Interviewer: This site on a GTP cyclohydrolase from Burkholderiaceae is mostly helical, and it mixes acidic and basic side chains with a few greasy ones. How does a nanobody satisfy them all at once? The target sequence is: MLHIVISSYTPRSAELDARMPEHLAFLETYHRAGCFLLSGSKSTCDGGIVIAQTRTREELVEIMERDPLRRLGLLDYEIMGFAPNRRALALTEELFLSKGKMAQVLEHA

The starting nanobody is: QVQLQESGGGLVQAGGSLRLSCAVSGITVSSAFMYWYRQAPGKQRELVAIILTSGTTGYADSAKGRFTISRDNTKNTVYLQMDNLKPEDTAVYYCNADRRTGSYWGQGTQVTVSS

Structure prediction before any mutation:
């Protein structure tokens, strides 16, 4: 099971701008751990999108609640799960078929 | 009062193994996300491994296949088993506990891998 996280920031403020580096470090941590497969800015530039691989939706909620922007009330998010039934040939099957031990089986090239 | 104390570091030859321990008091290790980070001289601190409250583990690319994070809830301790050590693994290794309400760090343990 993969999950899409769609996040939205509060309106721009000095506090949001000052805390953005901590948010980016949070994303990097979970990318390096293999929990976040892909992330980027929304085209509207008012939040982000993460493709995450966790055992359960509840596990992903626990991760997202540790986001520094979320802890400060500067970010809200929604999660939708999906089954990755189809993929481009360039993506490895292990990225979309892993169960419960996603970081141990993921290989980055 | 939450305290994390790392131990088990030392000098080891390349190809060798070490097991680091992080003894935790003041919180239950299963109630927090537990991390191992490392910092080499002149470099930024980087993630090595994480174990979530659920027991799910994650590893940085540099650690995959060589390092294993685990926890023992009866001893309230987190471990990092490091196998096939390389000179590039030389760093101070830090334990971190991250709860929704706050984050706690140990003082670190030195690992030195000689060629």
């Amino acid at each position: 099971m993969l999950h899409i996280v769609i996040s939205s920031y509060t309106p721009r403020s000095a506090e949001l701008d000052a805390r953005m580096p901590e948010h980016l470090a949070f994303l990097e941590t979970y990318h390096r751990a293999g929990c976040f497969l892909l992330s980027g800015s929304k085209s509207t530039c008012d939040g982000g999108i993460v493709i995450a691989q966790t055992r359960t939706r509840e596990e992903l909620v626990e991760i997202m609640e540790r986001d520094p922007l979320r802890r400060l009330g500067l970010l809200d998010y929604e999660i939708m799960g999906f089954a990755p039934n189809r993929r481009a040939l360039a993506l490895t099957e292990e990225l979309f078929l892993s169960k419960g031990k996603m970081a141990q089986v993921l290989e980055h090239a | 009062q939450v305290q994390l104390q790392e131990s088990g570091g030392g000098l080891v030859q390349a190809g060798g193994s070490l097991r680091l321990s992080c003894a935790v008091s003041g919180i239950t290790v299963s109630s927090a996300f537990m991390y191992w980070y490392r910092q080499a001289p002149g470099k930024q601190r980087e993630l090595v491994a994480i174990i979530l409250t659920s027991g799910t583990t994650g590893y940085a690319d540099s650690a995959k296949g060589r390092f294993t994070i685990s926890r023992d809830n009866t001893k309230n301790t987190v471990y990092l088993q490091m196998d096939n050590l390389k000179p590039e693994d030389t760093a101070v290794y830090y334990c971190n506990a991250d709860r929704r309400t706050g984050s706690y760090w140990g003082q670190g343990t030195q690992v030195t891998v000689s060629s």

Designer: It has to balance charge against shape. The structures and outcomes here are all computed, and none is confirmed by experiment. Numbering is sequential along each chain, with no antibody scheme. Every mutation is in the binder, and each design is compared with the working design, the best so far.

Interviewer: What does R100Q do in CDR3?

Designer: R100 forms a salt bridge with the target's E62 and rests against E65, though it also sits near the like charge of R66. Glutamine brings a predicted loss, and no reliable binding pose emerges. Giving up the salt bridge probably costs more here than easing the repulsion saves.

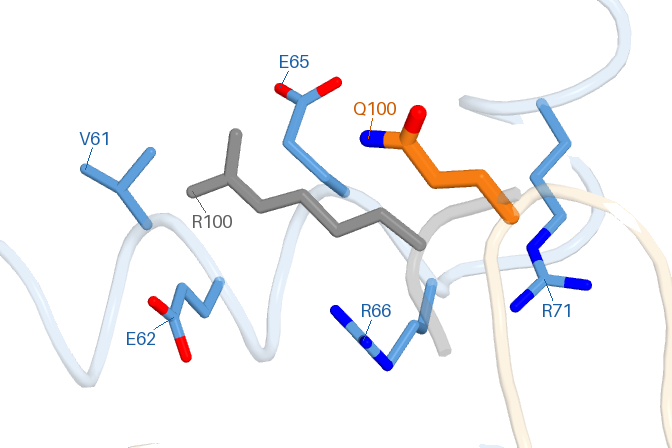
R100Q near the target's E62, E65 and R66, with the old side chain gray, the new one orange and target residues blue. The close-ups each come from a single predicted structure, whose polar contacts are dashed; a bond that most other predictions lack is treated as absent in the text.

Interviewer: And S54L+D98F?

Designer: S54, in CDR2, hydrogen bonds to the target's E59. D98, in CDR3, pairs with the target's R71 and meets R66 through packing and a backbone hydrogen bond. The predicted loss is large, with no dependable pose. Both mutations put grease against charged partners, and either could be responsible.

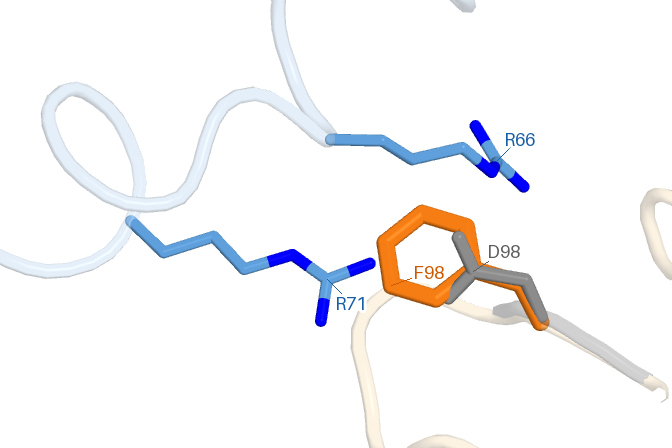
D98F, overlaid on the earlier pose, beside the target's R66 and R71.

Interviewer: What about F33N in CDR1?

Designer: F33 lies against the target's Y30, E62, I63 and R66. Asparagine gives a large predicted loss and leaves the placement uncertain. A small polar amide is probably a poor cover for the hydrophobic surface around that tyrosine and isoleucine.

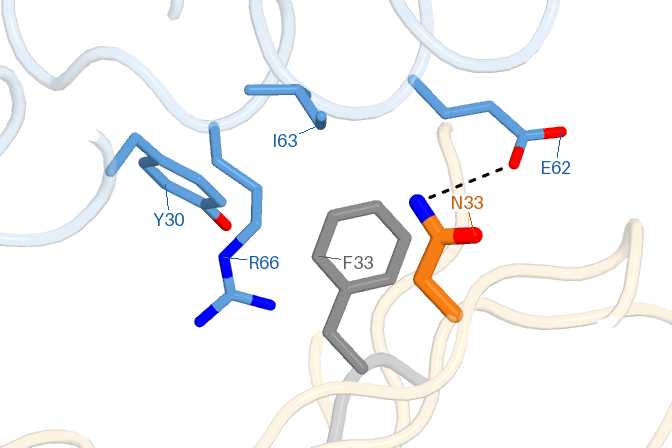
F33N among the target's Y30, E62, I63 and R66.

Interviewer: How does R100H compare?

Designer: It replaces the same arginine that reaches the target's E62 and E65. The prediction is a large loss, without a settled pose. Histidine is shorter and mostly neutral, so it probably cannot keep the salt bridge, and its rigid ring may fit less easily than glutamine.

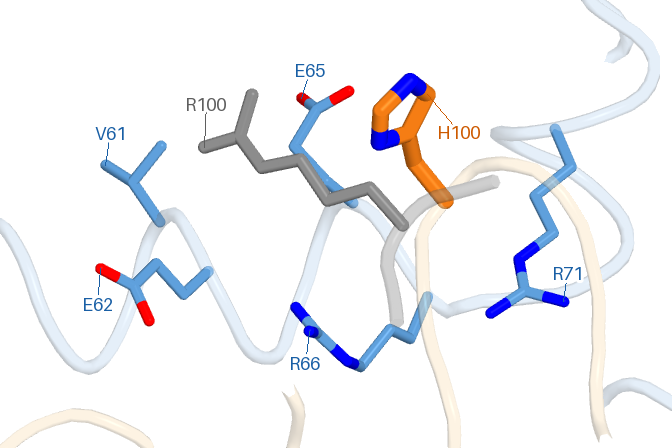
R100H near the target's E62, E65 and R66.

Interviewer: What happens with L52F in CDR2?

Designer: L52 nestles against the target's E59 and I63. Phenylalanine comes out as a large predicted loss, and the complex is no longer well defined. Both side chains are hydrophobic, so the ring's size or shape is the likely trouble.

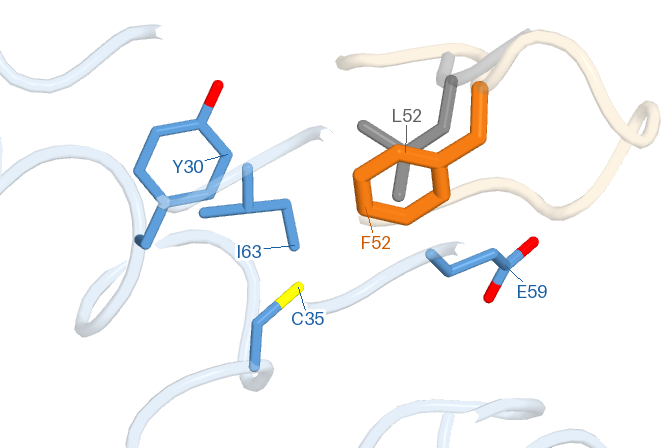
L52F with the target's Y30, C35, E59 and I63.

Interviewer: And S31L+I50V?

Designer: S31, in CDR1, only grazes the target's R66, while I50, in CDR2, leans on the target's Y30. Together they give a large predicted loss and no trustworthy pose. Valine may leave a gap beside the tyrosine, or leucine may disturb CDR1; the pair cannot tell us which.

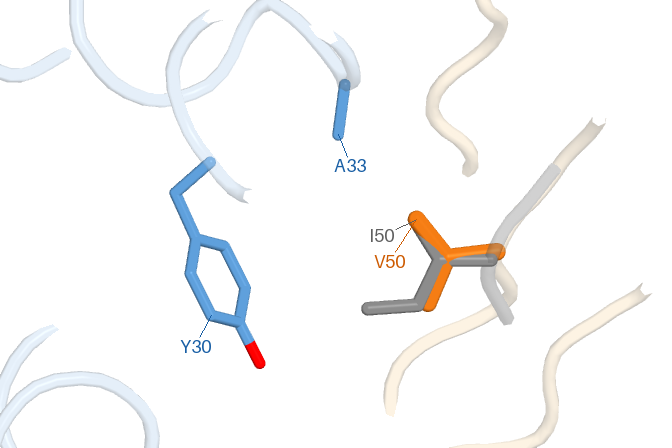
I50V beside the target's Y30 and A33.

Interviewer: What about D98G+R99K?

Designer: D98 engages the target's R66 and R71, and the backbone of R99 hydrogen bonds to R71. A large loss is predicted, with the binder's position unresolved. Lysine keeps the charge, whereas glycine removes a carboxylate and loosens the loop. That makes D98G the likelier cause, though it is not isolated.

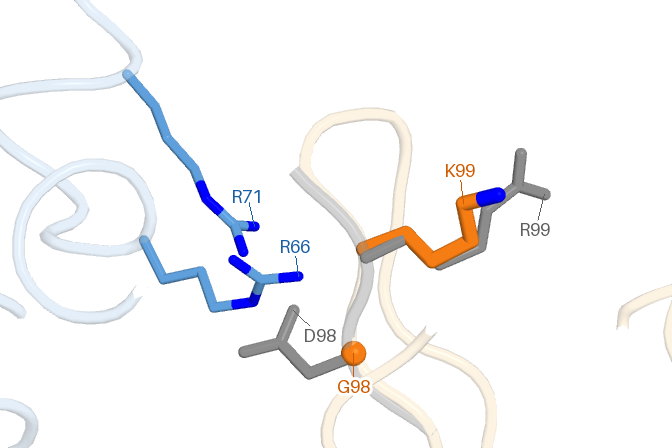
D98G+R99K, overlaid on the earlier pose, near the target's R66 and R71.

Interviewer: Suppose the mutations are Y59N+R100H.

Designer: Y59 brushes the target's R32 and A33, and R100 has its salt bridge to the target's E62. This is a large predicted loss, again without a reliable pose. R100H does that alone, so we learn only that Y59N does not rescue it.

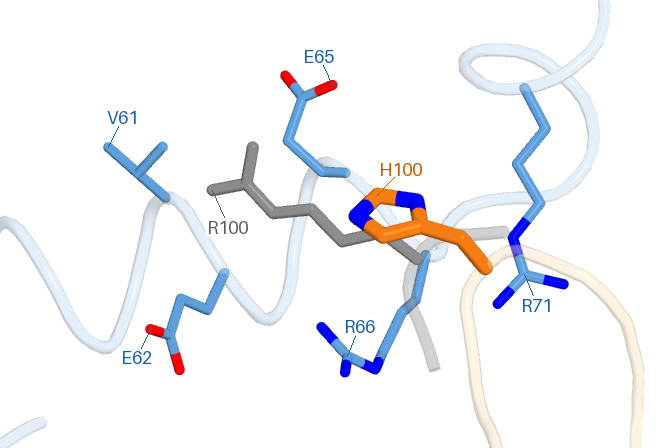
R100H, from the paired design, near the target's E62, E65 and R66.

Interviewer: And F33I+R100Q?

Designer: These replace the ring lying on the target's Y30, E62, I63 and R66, and the arginine paired with E62. The result is a predicted gain, and it becomes the working design. I33 packs against the target's E62 and R66, while Q100 makes only glancing contact. The binder's T53 now hydrogen bonds to E62 through backbone and side chain, and its I50 reaches the target's A33, although D98 stops packing on R66.

Since R100Q alone is a loss, isoleucine makes the difference in that background. The smaller hydrophobe may let CDR2 settle closer and take over E62 from the arginine. Whether F33I helps alone is unknown.

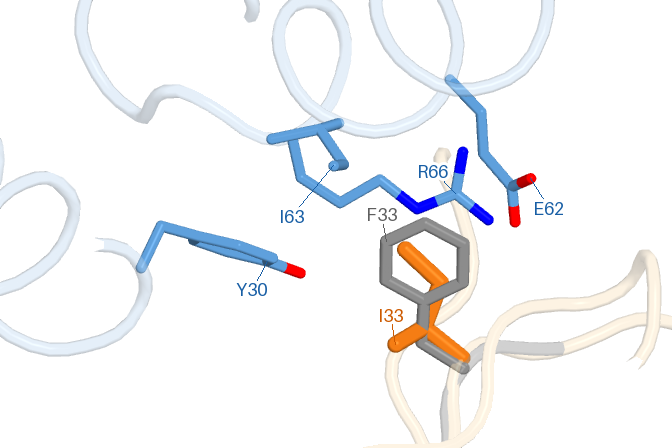
F33I among the target's Y30, E62, I63 and R66.

Interviewer: What does T53S+S103R do to that design?

Designer: T53 packs against the target's E62 as well as hydrogen bonding to it, and S103, in CDR3, has no steady partner. The pair earns a predicted gain and is carried forward. S53 keeps the hydrogen bonds without the packing, and R103 just skims the target's R71. The binder's D98 regains its packing on the target's R66 and adds a salt bridge to it, while its Y35 slips off the target's T29. The new salt bridge may explain the gain, but neither mutation can claim it alone.

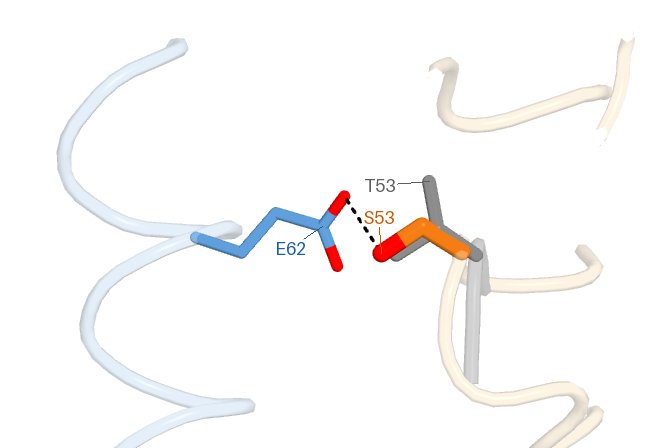
T53S beside the target's E62.

Interviewer: What about G58F in CDR2?

Designer: G58, having no side chain, hardly touches the target's A33. Phenylalanine produces a predicted gain and joins the working design. Its ring packs onto the target's A33 and C35, probably covering nonpolar surface that glycine leaves open. The framework's E46 loses its salt bridge to the target's R32, evidently an affordable price.

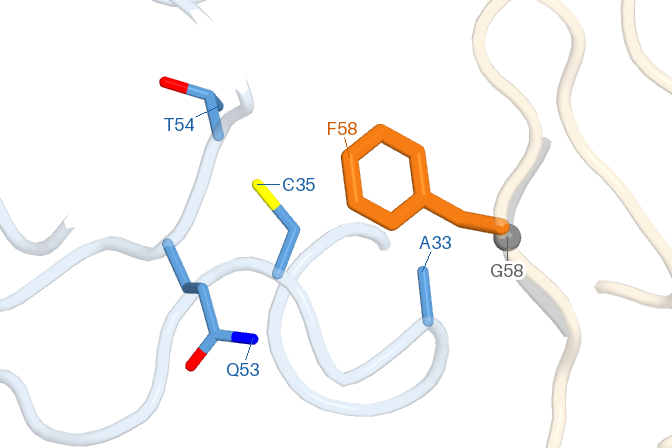
G58F with the target's A33, C35, Q53 and T54.

Interviewer: And Y59E+D98S?

Designer: Y59 is in light contact with the target's R32 and A33, and D98 now bridges both R66 and R71 of the target. The predicted loss is large, and no convincing pose remains. Serine cannot form those salt bridges, which is a plausible cause, but Y59E may contribute.

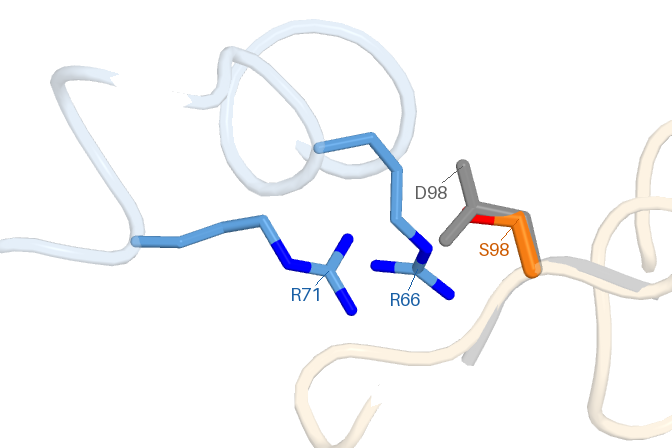
D98S, overlaid on the earlier pose, beside the target's R66 and R71.

Interviewer: How does T56W+R99D fare?

Designer: T56, in CDR2, packs on the target's R55 and E59 and hydrogen bonds to E59. R99 holds the target's R71 through its backbone. The prediction is essentially unchanged, so the working design stays. W56 gives up the hydrogen bond but keeps the packing and extends it to the target's K101. D99 retains the backbone bond, which may be why reversing the charge is tolerated. The two effects could also cancel.

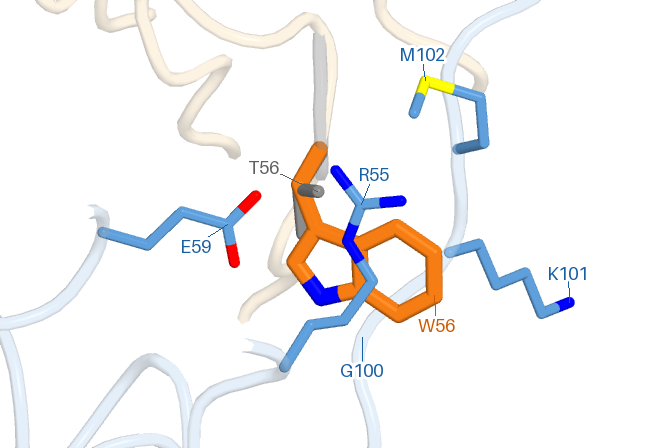
T56W near the target's R55, E59 and K101, with the old binder overlaid on the new pose.

Interviewer: What about I33F+G102E?

Designer: In the working design I33 sits against the target's E62 and I63, and G102, in CDR3, grazes the target's R71. A large predicted loss follows. F33 adds contact with the target's R66 and Q100 packs on its E65, but E102 finds no steady partner. The backbone hydrogen bonds from S53 to the target's E62 and from R99 to its R71 disappear. The ring may push CDR2 away, or losing glycine may reshape CDR3.

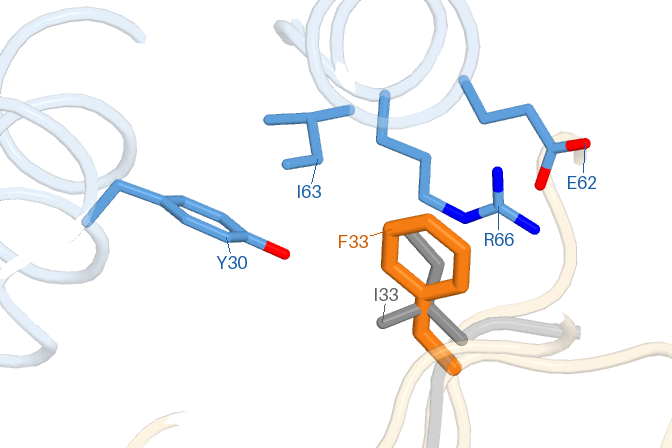
I33F among the target's Y30, E62, I63 and R66.

Interviewer: And I33M+T56S?

Designer: I33 rests on the target's E62 and I63, and T56 supplies packing on its R55 and E59, plus a hydrogen bond to E59. This one is a predicted loss. M33 keeps those neighbors and also reaches R66, while S56 hydrogen bonds to R55 and E59 but no longer packs. Lost packing or methionine's flexibility could be the cost. Reaching more residues does not guarantee a better fit.

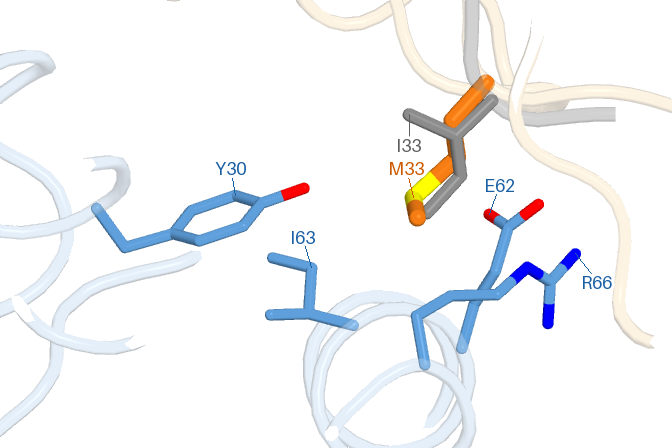
I33M among the target's Y30, E62, I63 and R66.

Interviewer: What happens with I50T+F58V?

Designer: I50 covers the target's Y30 and A33, and F58 covers its A33 and C35. The design suffers a large predicted loss and has no clear pose. Both side chains shrink and one turns polar, probably uncovering the same hydrophobic patch, though their shares cannot be separated.

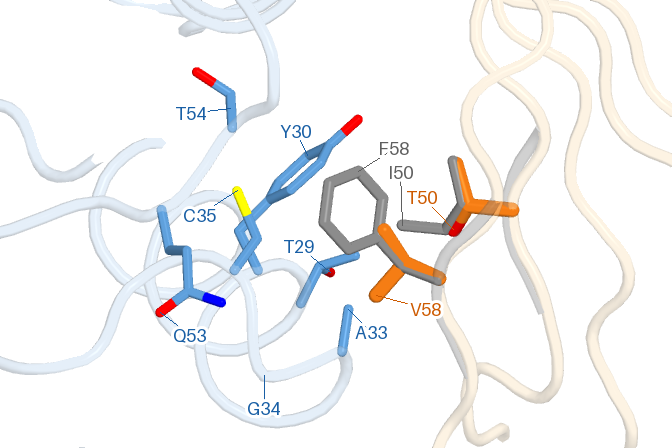
I50T+F58V, overlaid on the earlier pose, near the target's Y30, A33 and C35.

Interviewer: And L52S?

Designer: L52 still lies against the target's E59 and I63. With serine, the prediction shows a large loss and an uncertain placement. A small hydroxyl-bearing side chain probably leaves empty the space that leucine fills beside I63.

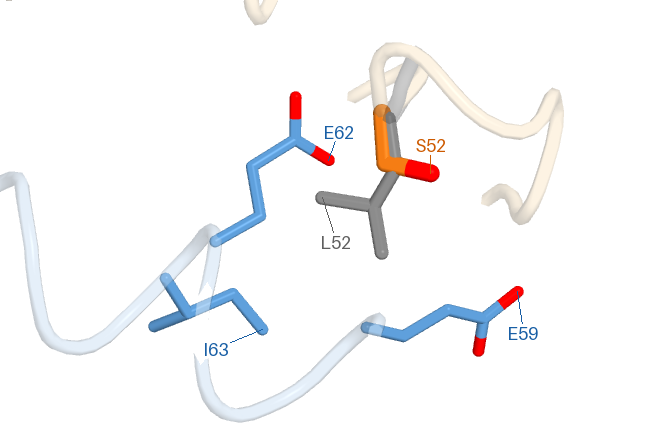
L52S, overlaid on the earlier pose, near the target's E59, E62 and I63.

Interviewer: What about L52R?

Designer: It swaps that leucine, on the target's E59 and I63, for a positive charge near glutamates. Here too the predicted loss is large, with no reliable pose. Aromatic, small polar and charged replacements all fare badly, which suggests a snug space suited to leucine's shape and greasiness.

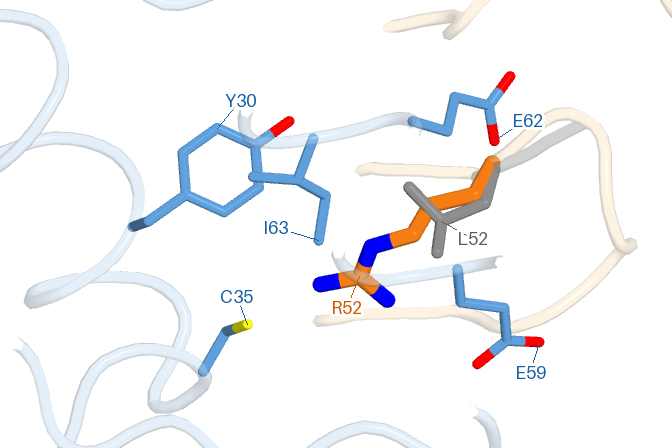
L52R, overlaid on the earlier pose, near the target's Y30, E59, E62 and I63.

Interviewer: Which design comes out best overall?

Designer: The one carrying F33I+T53S+G58F+R100Q+S103R. It shows a large predicted gain over the start, with a confidently modelled interface. Its sequence is: QVQLQESGGGLVQAGGSLRLSCAVSGITVSSAIMYWYRQAPGKQRELVAIILSSGTTFYADSAKGRFTISRDNTKNTVYLQMDNLKPEDTAVYYCNADRQTGRYWGQGTQVTVSS

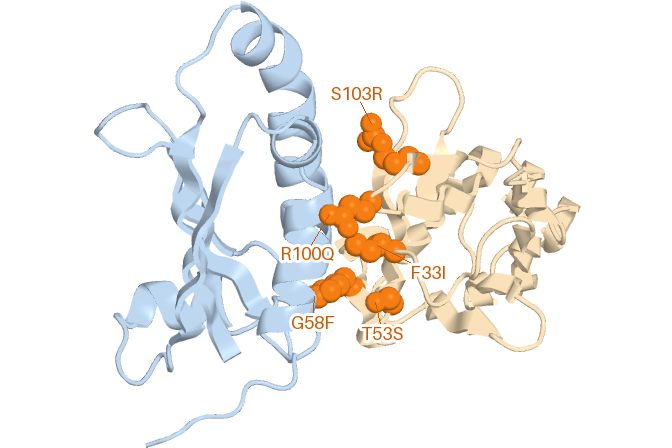
The whole final complex, with the target pale blue, the binder pale orange and side chains that differ from the start as orange spheres.

Interviewer: So what does this target want from a binder?

Designer: The predictions favor well-fitted hydrophobes over the target's Y30, A33, C35 and I63. On the binder, that means isoleucine at 33 and 50, leucine at 52 and phenylalanine at 58. The binder's Y35 and L47 support them, though neither is varied here.

Around that patch they favor polar partners. The binder's S53 hydrogen bonds to the target's E62, S54 and T56 to its E59, and Q100 to its E65. An aspartate at binder position 98 pairs with the target's R66 and R71, and every design that removes it shows a large predicted loss, though always alongside another mutation. Positions 56 and 99 look more forgiving, with 99 binding through its backbone.

The predictions argue against replacing L52, putting a small polar residue at 33, or shrinking 50 and 58 together. They also disfavor dropping the arginine at 100 on its own: glutamine there is favored only alongside isoleucine at 33, where CDR2 supplies the hydrogen bonds to the target's E62.